The target was a phage tail protein from Pseudomonas.

Target sequence: MTIELPSGLVTGPNLISCIGELTLQDFDDLTDSTHIATQSADLAHYRFANAQGWLEEYVRTLMFLGWSLHEDAITTRTRSDISGSVADFLVRKAQAINDPRQGNAMIDTLGAFKSDTPAIYSLDKESLEGQRFQVVPARYDGAGNLNIAVFNLSLDAGTKKSNFMFWPWEQQTAVLVQQSAFLKLDRAILATRRELMAKKLREKVMQRFALRRKRATG

Starting minibinder sequence: MLIELEYIGSLFLRSGSSYKIYFAVDPETGRSAKLWILDRGNEEPRYRVRLYDPETDSLSDAEEKPYADDLDEAIEIARDEAERYLSQ

All structures and binding effects described here were computed, and would have to be confirmed by experiment.

The first mutant, F23D+D57L, was predicted to be very harmful, and no reliable complex could be modelled. In the starting design, Phe23 of the binder's second strand lay against the target's helical Leu201, Arg202 and Val205, while Asp57 in the fifth strand touched Leu24 and hydrogen-bonded to the backbone of Gln25. Placing a charge on a largely nonpolar patch and removing a hydrogen-bond acceptor were both plausible causes.

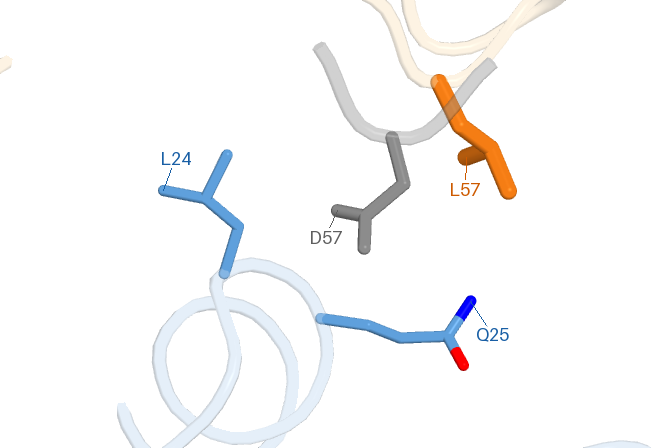
D57L laid onto the earlier pose near target Leu24 and Gln25, with the old side chain gray, the new one orange and target residues blue. The close-ups each come from a single predicted structure, whose polar contacts are dashed; only those that persist from model to model count as bonds in the text.

With E4D+Y52E, computed binding fell sharply, again without a dependable pose. The binder's first-strand Glu4 had rested on target Phe209 and Arg212, and its fourth-strand Tyr52 on Leu24 and Asp28. Aspartate has less reach than glutamate, and replacing the tyrosine ring with an acid may have introduced repulsion from Asp28.

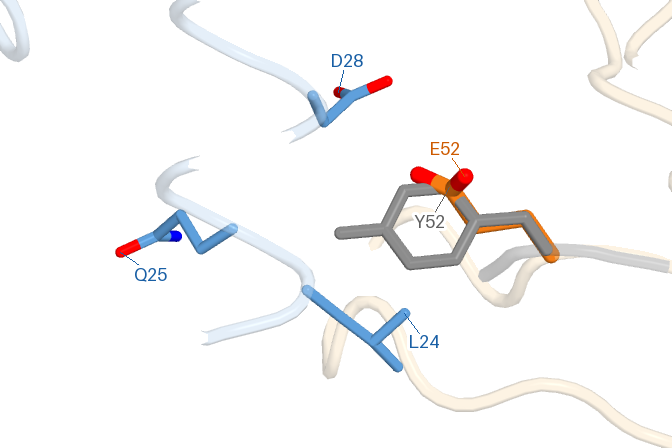
Y52E laid onto the earlier pose, with target Leu24, Gln25 and Asp28.

Predicted affinity was far lower for L11V+V25T, which docked differently. Binder Leu11, in the first strand, had nestled among target Pro6, Leu9 and Phe27, whereas the valine ended up against Arg208. Second-strand Val25 had covered target Arg202, Val205 and Met206, but threonine only hydrogen-bonded to Arg202. Weaker hydrophobic packing at either site could have destabilized the original arrangement.

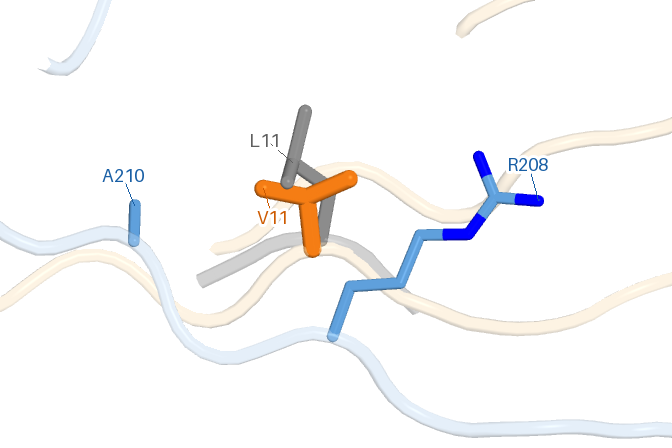
L11V with the old binder laid onto the new pose, beside target Arg208 and Ala210.

L2A+F12V was expected to reduce affinity greatly and yielded no credible complex. The binder's loop residue Leu2 had only grazed the target. Phe12, in the first strand, had paired its backbone with target Ser7 and Gly8 and extended its ring toward Ala112, Phe113 and Asp116. A short, branched valine probably filled this space poorly, although the change was not tested alone.

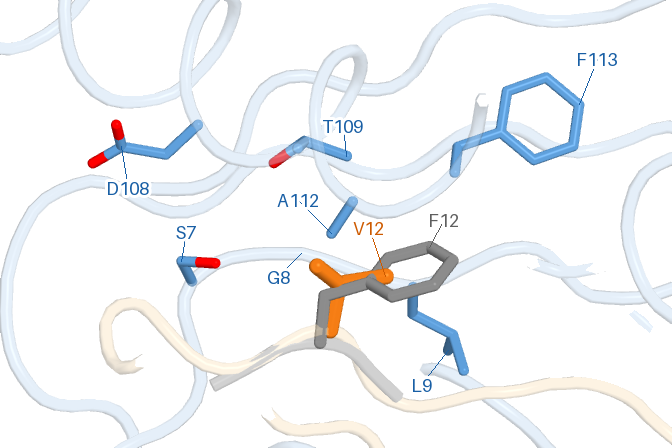
F12V laid onto the earlier pose, among target residues including Ser7, Gly8, Ala112 and Phe113.

E4D+K34Y+S60G was likewise predicted to be severely harmful, leaving the pose uncertain. Besides shortening Glu4, it removed the salt bridges from the binder's third-strand Lys34 to target Asp28 and Asp32, which a neutral tyrosine cannot replace. Ser60, in the fifth strand, had no lasting contact, though glycine may have loosened that strand.

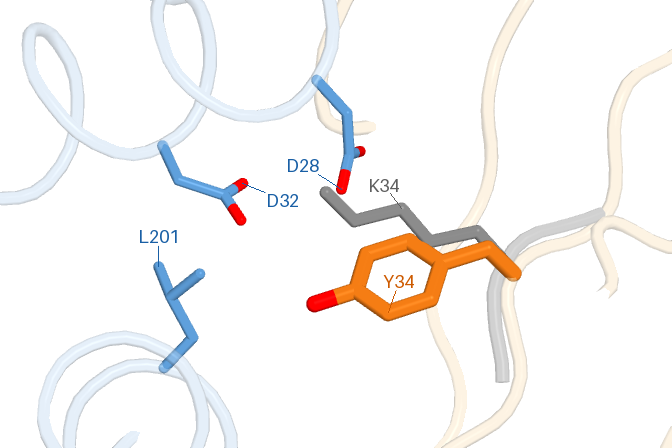
K34Y laid onto the earlier pose, with target Asp28, Asp32 and Leu201.

Computed binding went up with E6M+S10I, and this mutant became the current lead. Both changes lay in the binder's first strand. Glu6 had touched target Val205 and formed a salt bridge with Arg208; methionine instead lay along Lys204, Val205 and Arg208. Ile10 gave up serine's hydrogen bond to target Asp116 but kept the backbone pairing with Val10. The long carbon stems of lysine and arginine offer nonpolar surface, which may have suited methionine, while isoleucine's preference for strands may have steadied the pairing.

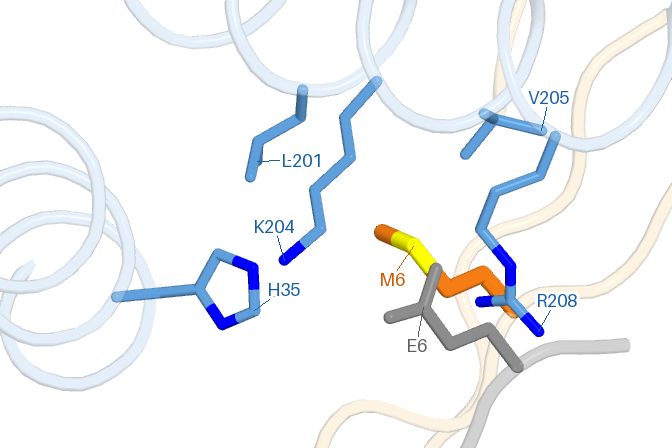
E6M with target His35, Leu201, Lys204, Val205 and Arg208.

F12L+S17R+W36Y+S58K was expected to enhance affinity further, and all four changes were carried forward. Binder Leu12 preserved phenylalanine's backbone bonds and its contacts with target Ala112, Phe113 and Asp116, so an aromatic ring appeared unnecessary. Second-strand Arg17 just reached target Glu4, third-strand Tyr36 lost tryptophan's packing against Ile3, Leu24 and Phe27, and fifth-strand Lys58 remained peripheral. Elsewhere, binder Ile10 settled against target Pro118 and Ala119, and binder Ser18 hydrogen-bonded to Asp116. These adjustments may have contributed, but no single change could be credited.

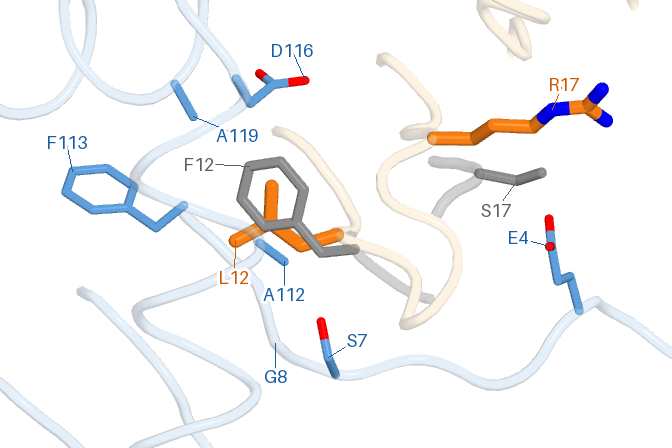
F12L and S17R with target residues including Glu4, Ser7, Ala112, Phe113 and Asp116.

Predicted affinity was essentially unchanged by E4K+L12M+L13M, so the current lead stood. In the binder's first strand, Lys4 still touched target Phe209 but lost glutamate's contact with Val205 and its salt bridge to Arg212. Met12 added contacts with target Leu9 and Val10, and Met13 spread beyond target Glu4 to Leu5 and Pro6. The broader packing may have offset the lost charge pair.

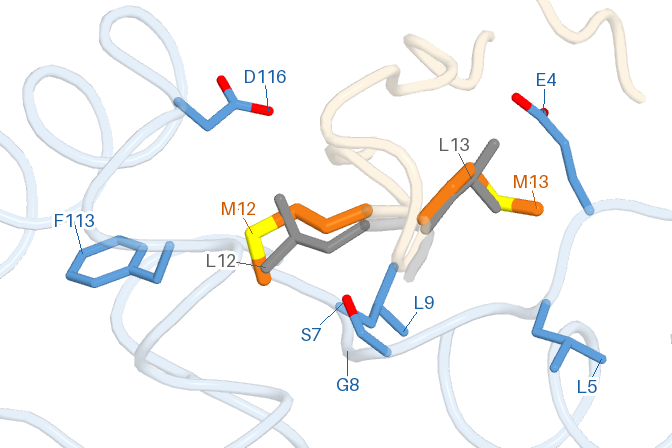
L12M and L13M with target residues including Glu4, Leu5, Leu9 and Phe113.

L2E+P27V+G41K was predicted to be helpful and became the current lead. All three changes were in binder loops. Where Leu2 had made no stable contact, glutamate leaned on target Phe209 and formed a salt bridge with Arg213. Val27 kept proline's contact with target Met206 and added Phe209, while Lys41 reached target Asp116, which glycine had not. Matching charges at the rim and covering more nonpolar surface offered a reasonable joint explanation.

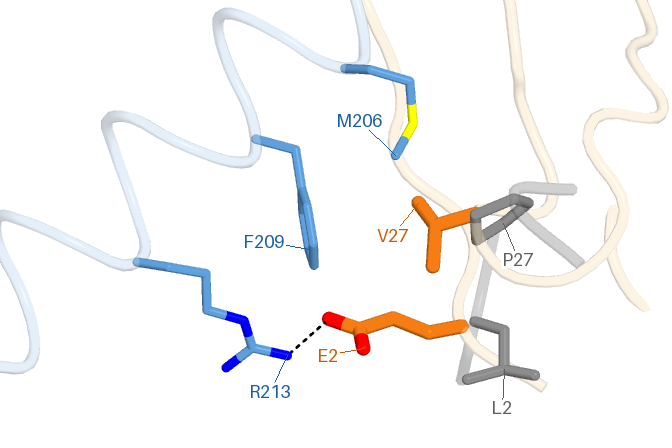
P27V and L2E with target Met206, Phe209 and Arg213.

I8M+R14Y left computed binding about level and was not retained. Binder Met8, in the first strand, kept isoleucine's contacts with target Thr31 and His35 and also reached Leu201. In the loop after that strand, Tyr14 preserved arginine's backbone bond to target Leu5, added packing on Pro6 and hydrogen-bonded to Asp108. These extra contacts brought no evident advantage.

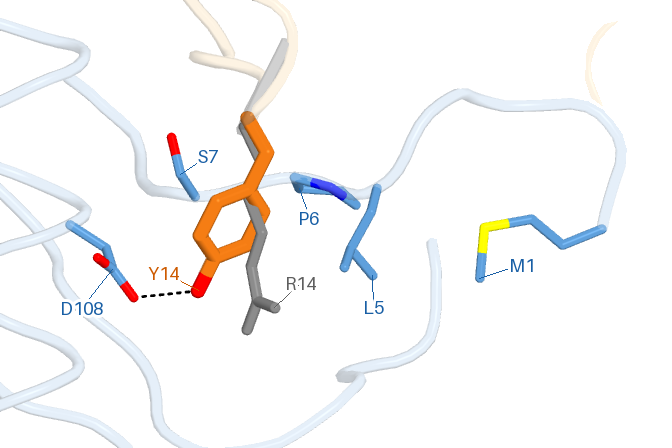
R14Y with target Met1, Leu5, Pro6, Ser7 and Asp108.

K20L+D57N was predicted to be harmless but no better, and the current lead was kept. The binder's second-strand Lys20 had only brushed target Pro118, so little was lost when leucine made no contact. Asn57 no longer touched target Leu24 but still hydrogen-bonded to Gln25, suggesting that a negative charge was dispensable there.

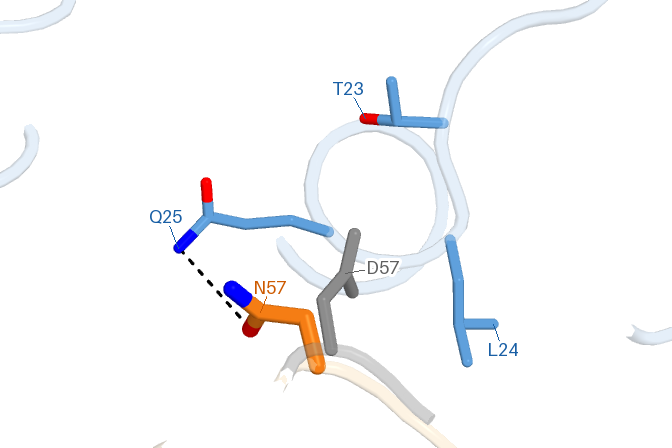
D57N with target Thr23, Leu24 and Gln25.

For E4R+L12S, predicted affinity was lower than that of the current lead. Binder Arg4 lost the salt bridge to target Arg212 and brought a positive charge close to Arg213. Ser12 maintained the backbone pairing with target Ser7 and Gly8 but gave up the packing against Ala112, Phe113 and Asp116. Since lysine at position 4 had been tolerated alongside Met12, the emptied pocket was a likely contributor, possibly compounded by repulsion.

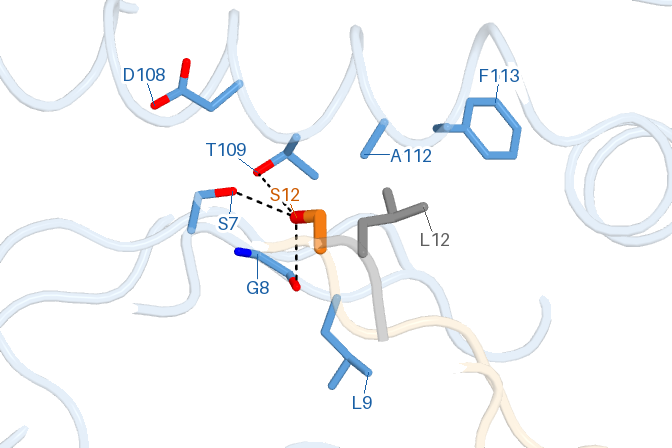
L12S with target residues including Ser7, Gly8, Ala112 and Phe113.

Computed binding dropped steeply with E2D+M6E+L12P. The shorter binder Asp2 lost the salt bridge to target Arg213, and the return to Glu6 restored one to Arg208 while giving up contact with Lys204. Pro12, which has no backbone NH to donate, lost the pairing with target Gly8 and no longer reached Phe113 or Asp116. Each change probably weakened a different part of the interface.

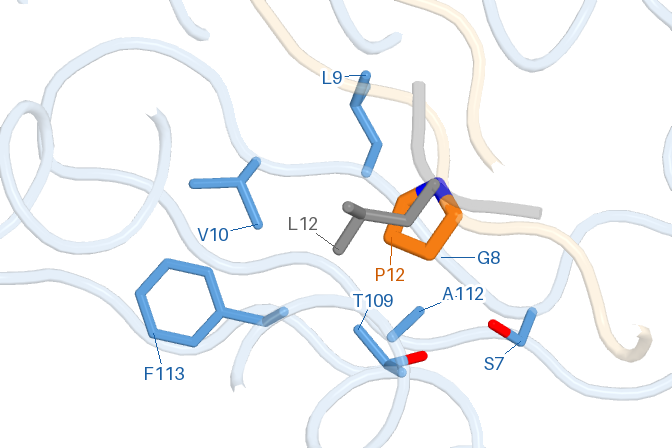
L12P with target residues including Ser7, Gly8, Thr109, Ala112 and Phe113.

S15Y+D57E was expected to reduce affinity and was set aside. Neither serine nor tyrosine at the binder's loop position 15 held a contact. Glu57 hydrogen-bonded to target Gln25 and left Leu24, much as the tolerated asparagine had, so these contacts did not explain the decline. A small shift nearby may have mattered, as binder Leu12 and Arg14 both lost interactions with target Ser7.

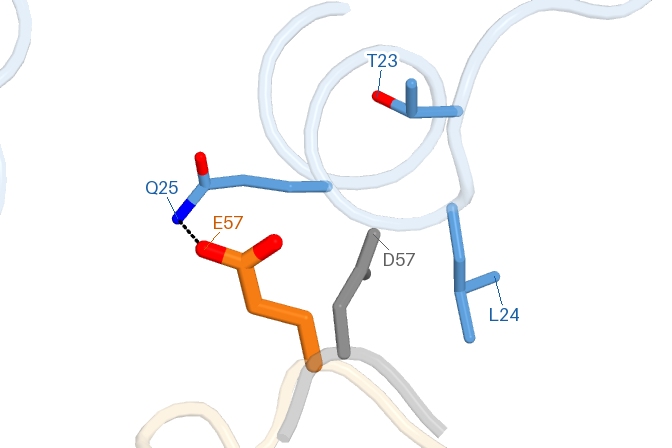
D57E with target Thr23, Leu24 and Gln25.

I10M+R14K+F23V+Y36N made little difference to predicted affinity and did not replace the current lead. Binder Met10 reproduced isoleucine's contacts, and Lys14 kept the backbone bond to target Leu5 while adding a salt bridge to Asp108. Val23 still covered target Leu201 and Val205 but not Ala198 or Arg202, and Asn36 lost tyrosine's contact with Leu24. Gains and losses may have balanced.

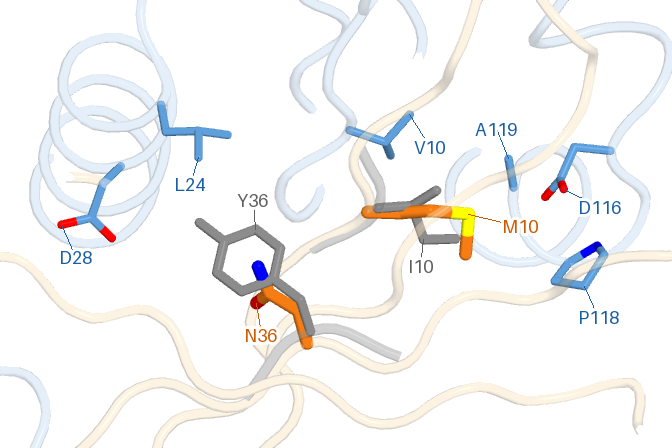
I10M and Y36N with target Val10, Leu24, Asp28, Asp116, Pro118 and Ala119.

Computed binding went down with L13P+F23Y. Binder Pro13 still touched target Glu4, but proline may have distorted the end of the pairing strand, and neighboring Arg14 lost its packing on target Leu5. Tyr23 hydrogen-bonded to the backbone of target Ala198 and stopped packing on it and Arg202. Valine had shed the same packing in a tolerated mutant, so the proline or the added hydroxyl seemed a likelier cause.

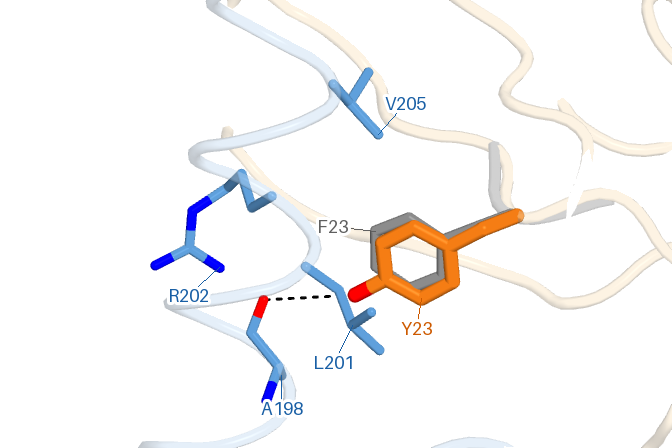
F23Y with target Ala198, Leu201, Arg202 and Val205.

I21M+K34E was predicted to be highly harmful, and no trustworthy pose emerged. The binder's second-strand Ile21 had only skimmed target Leu9 and Thr31. The charge reversal at position 34 was the stronger suspect, because it replaced the partner of target Asp28 and Asp32 with another acid.

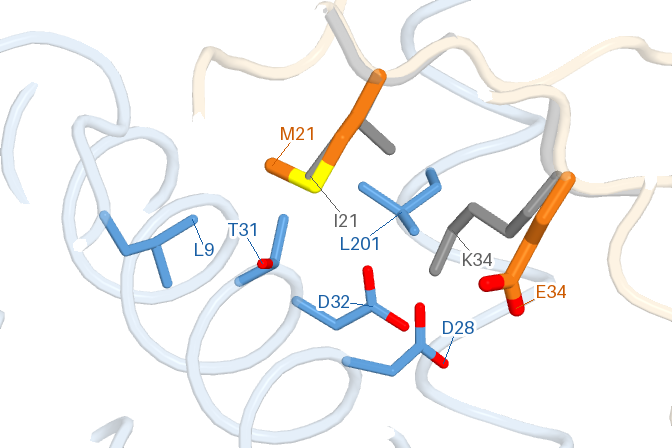
K34E and I21M laid onto the earlier pose, with target Leu9, Asp28, Thr31, Asp32 and Leu201.

The best design overall therefore carried L2E+E6M+S10I+F12L+S17R+P27V+W36Y+G41K+S58K. Its predicted affinity was far higher than that of the starting design, and its interface was modelled with confidence.

Final sequence: MEIELMYIGILLLRSGRSYKIYFAVDVETGRSAKLYILDRKNEEPRYRVRLYDPETDKLSDAEEKPYADDLDEAIEIARDEAERYLSQ

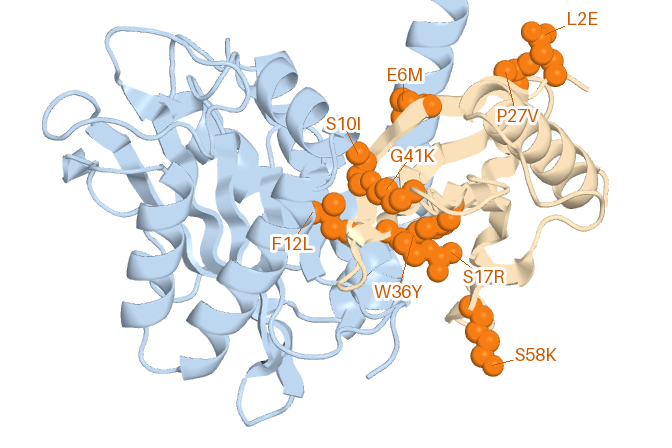
The final complex, with the target pale blue, the binder pale orange and side chains that differ from the start as orange spheres.

Taken together, the predictions favored a binder whose positions 10, 12 and 14 paired through the backbone with the target's Leu5 to Val10 segment. This stretch was best supported by isoleucine or methionine at 10, leucine at 11, and a sizeable hydrophobic residue such as leucine or methionine at 12, directed toward target Ala112 and Phe113. Along the target helix from Ala198 to Arg213, they favored nonpolar binder side chains: Met6, phenylalanine or valine at 23, Val25 and Val27. Near target Leu24 and Gln25, the preferred designs kept Tyr52 and a short polar residue, aspartate or asparagine, at 57.

Around this core, the predictions favored complementary charges: binder Lys34 for target Asp28 and Asp32, Lys41 for Asp116, Arg17 for target Glu4, and glutamates at 2 and 4 for Arg213 and Arg212, although the one at 4 could be replaced. The features to avoid, each inferred from mutants with several changes, were proline in the pairing strand, small residues at 11 or 12, polar groups at 23 or 25, an acid at 52, shortened acids at 2 or 4, and loss of the positive charge at 34.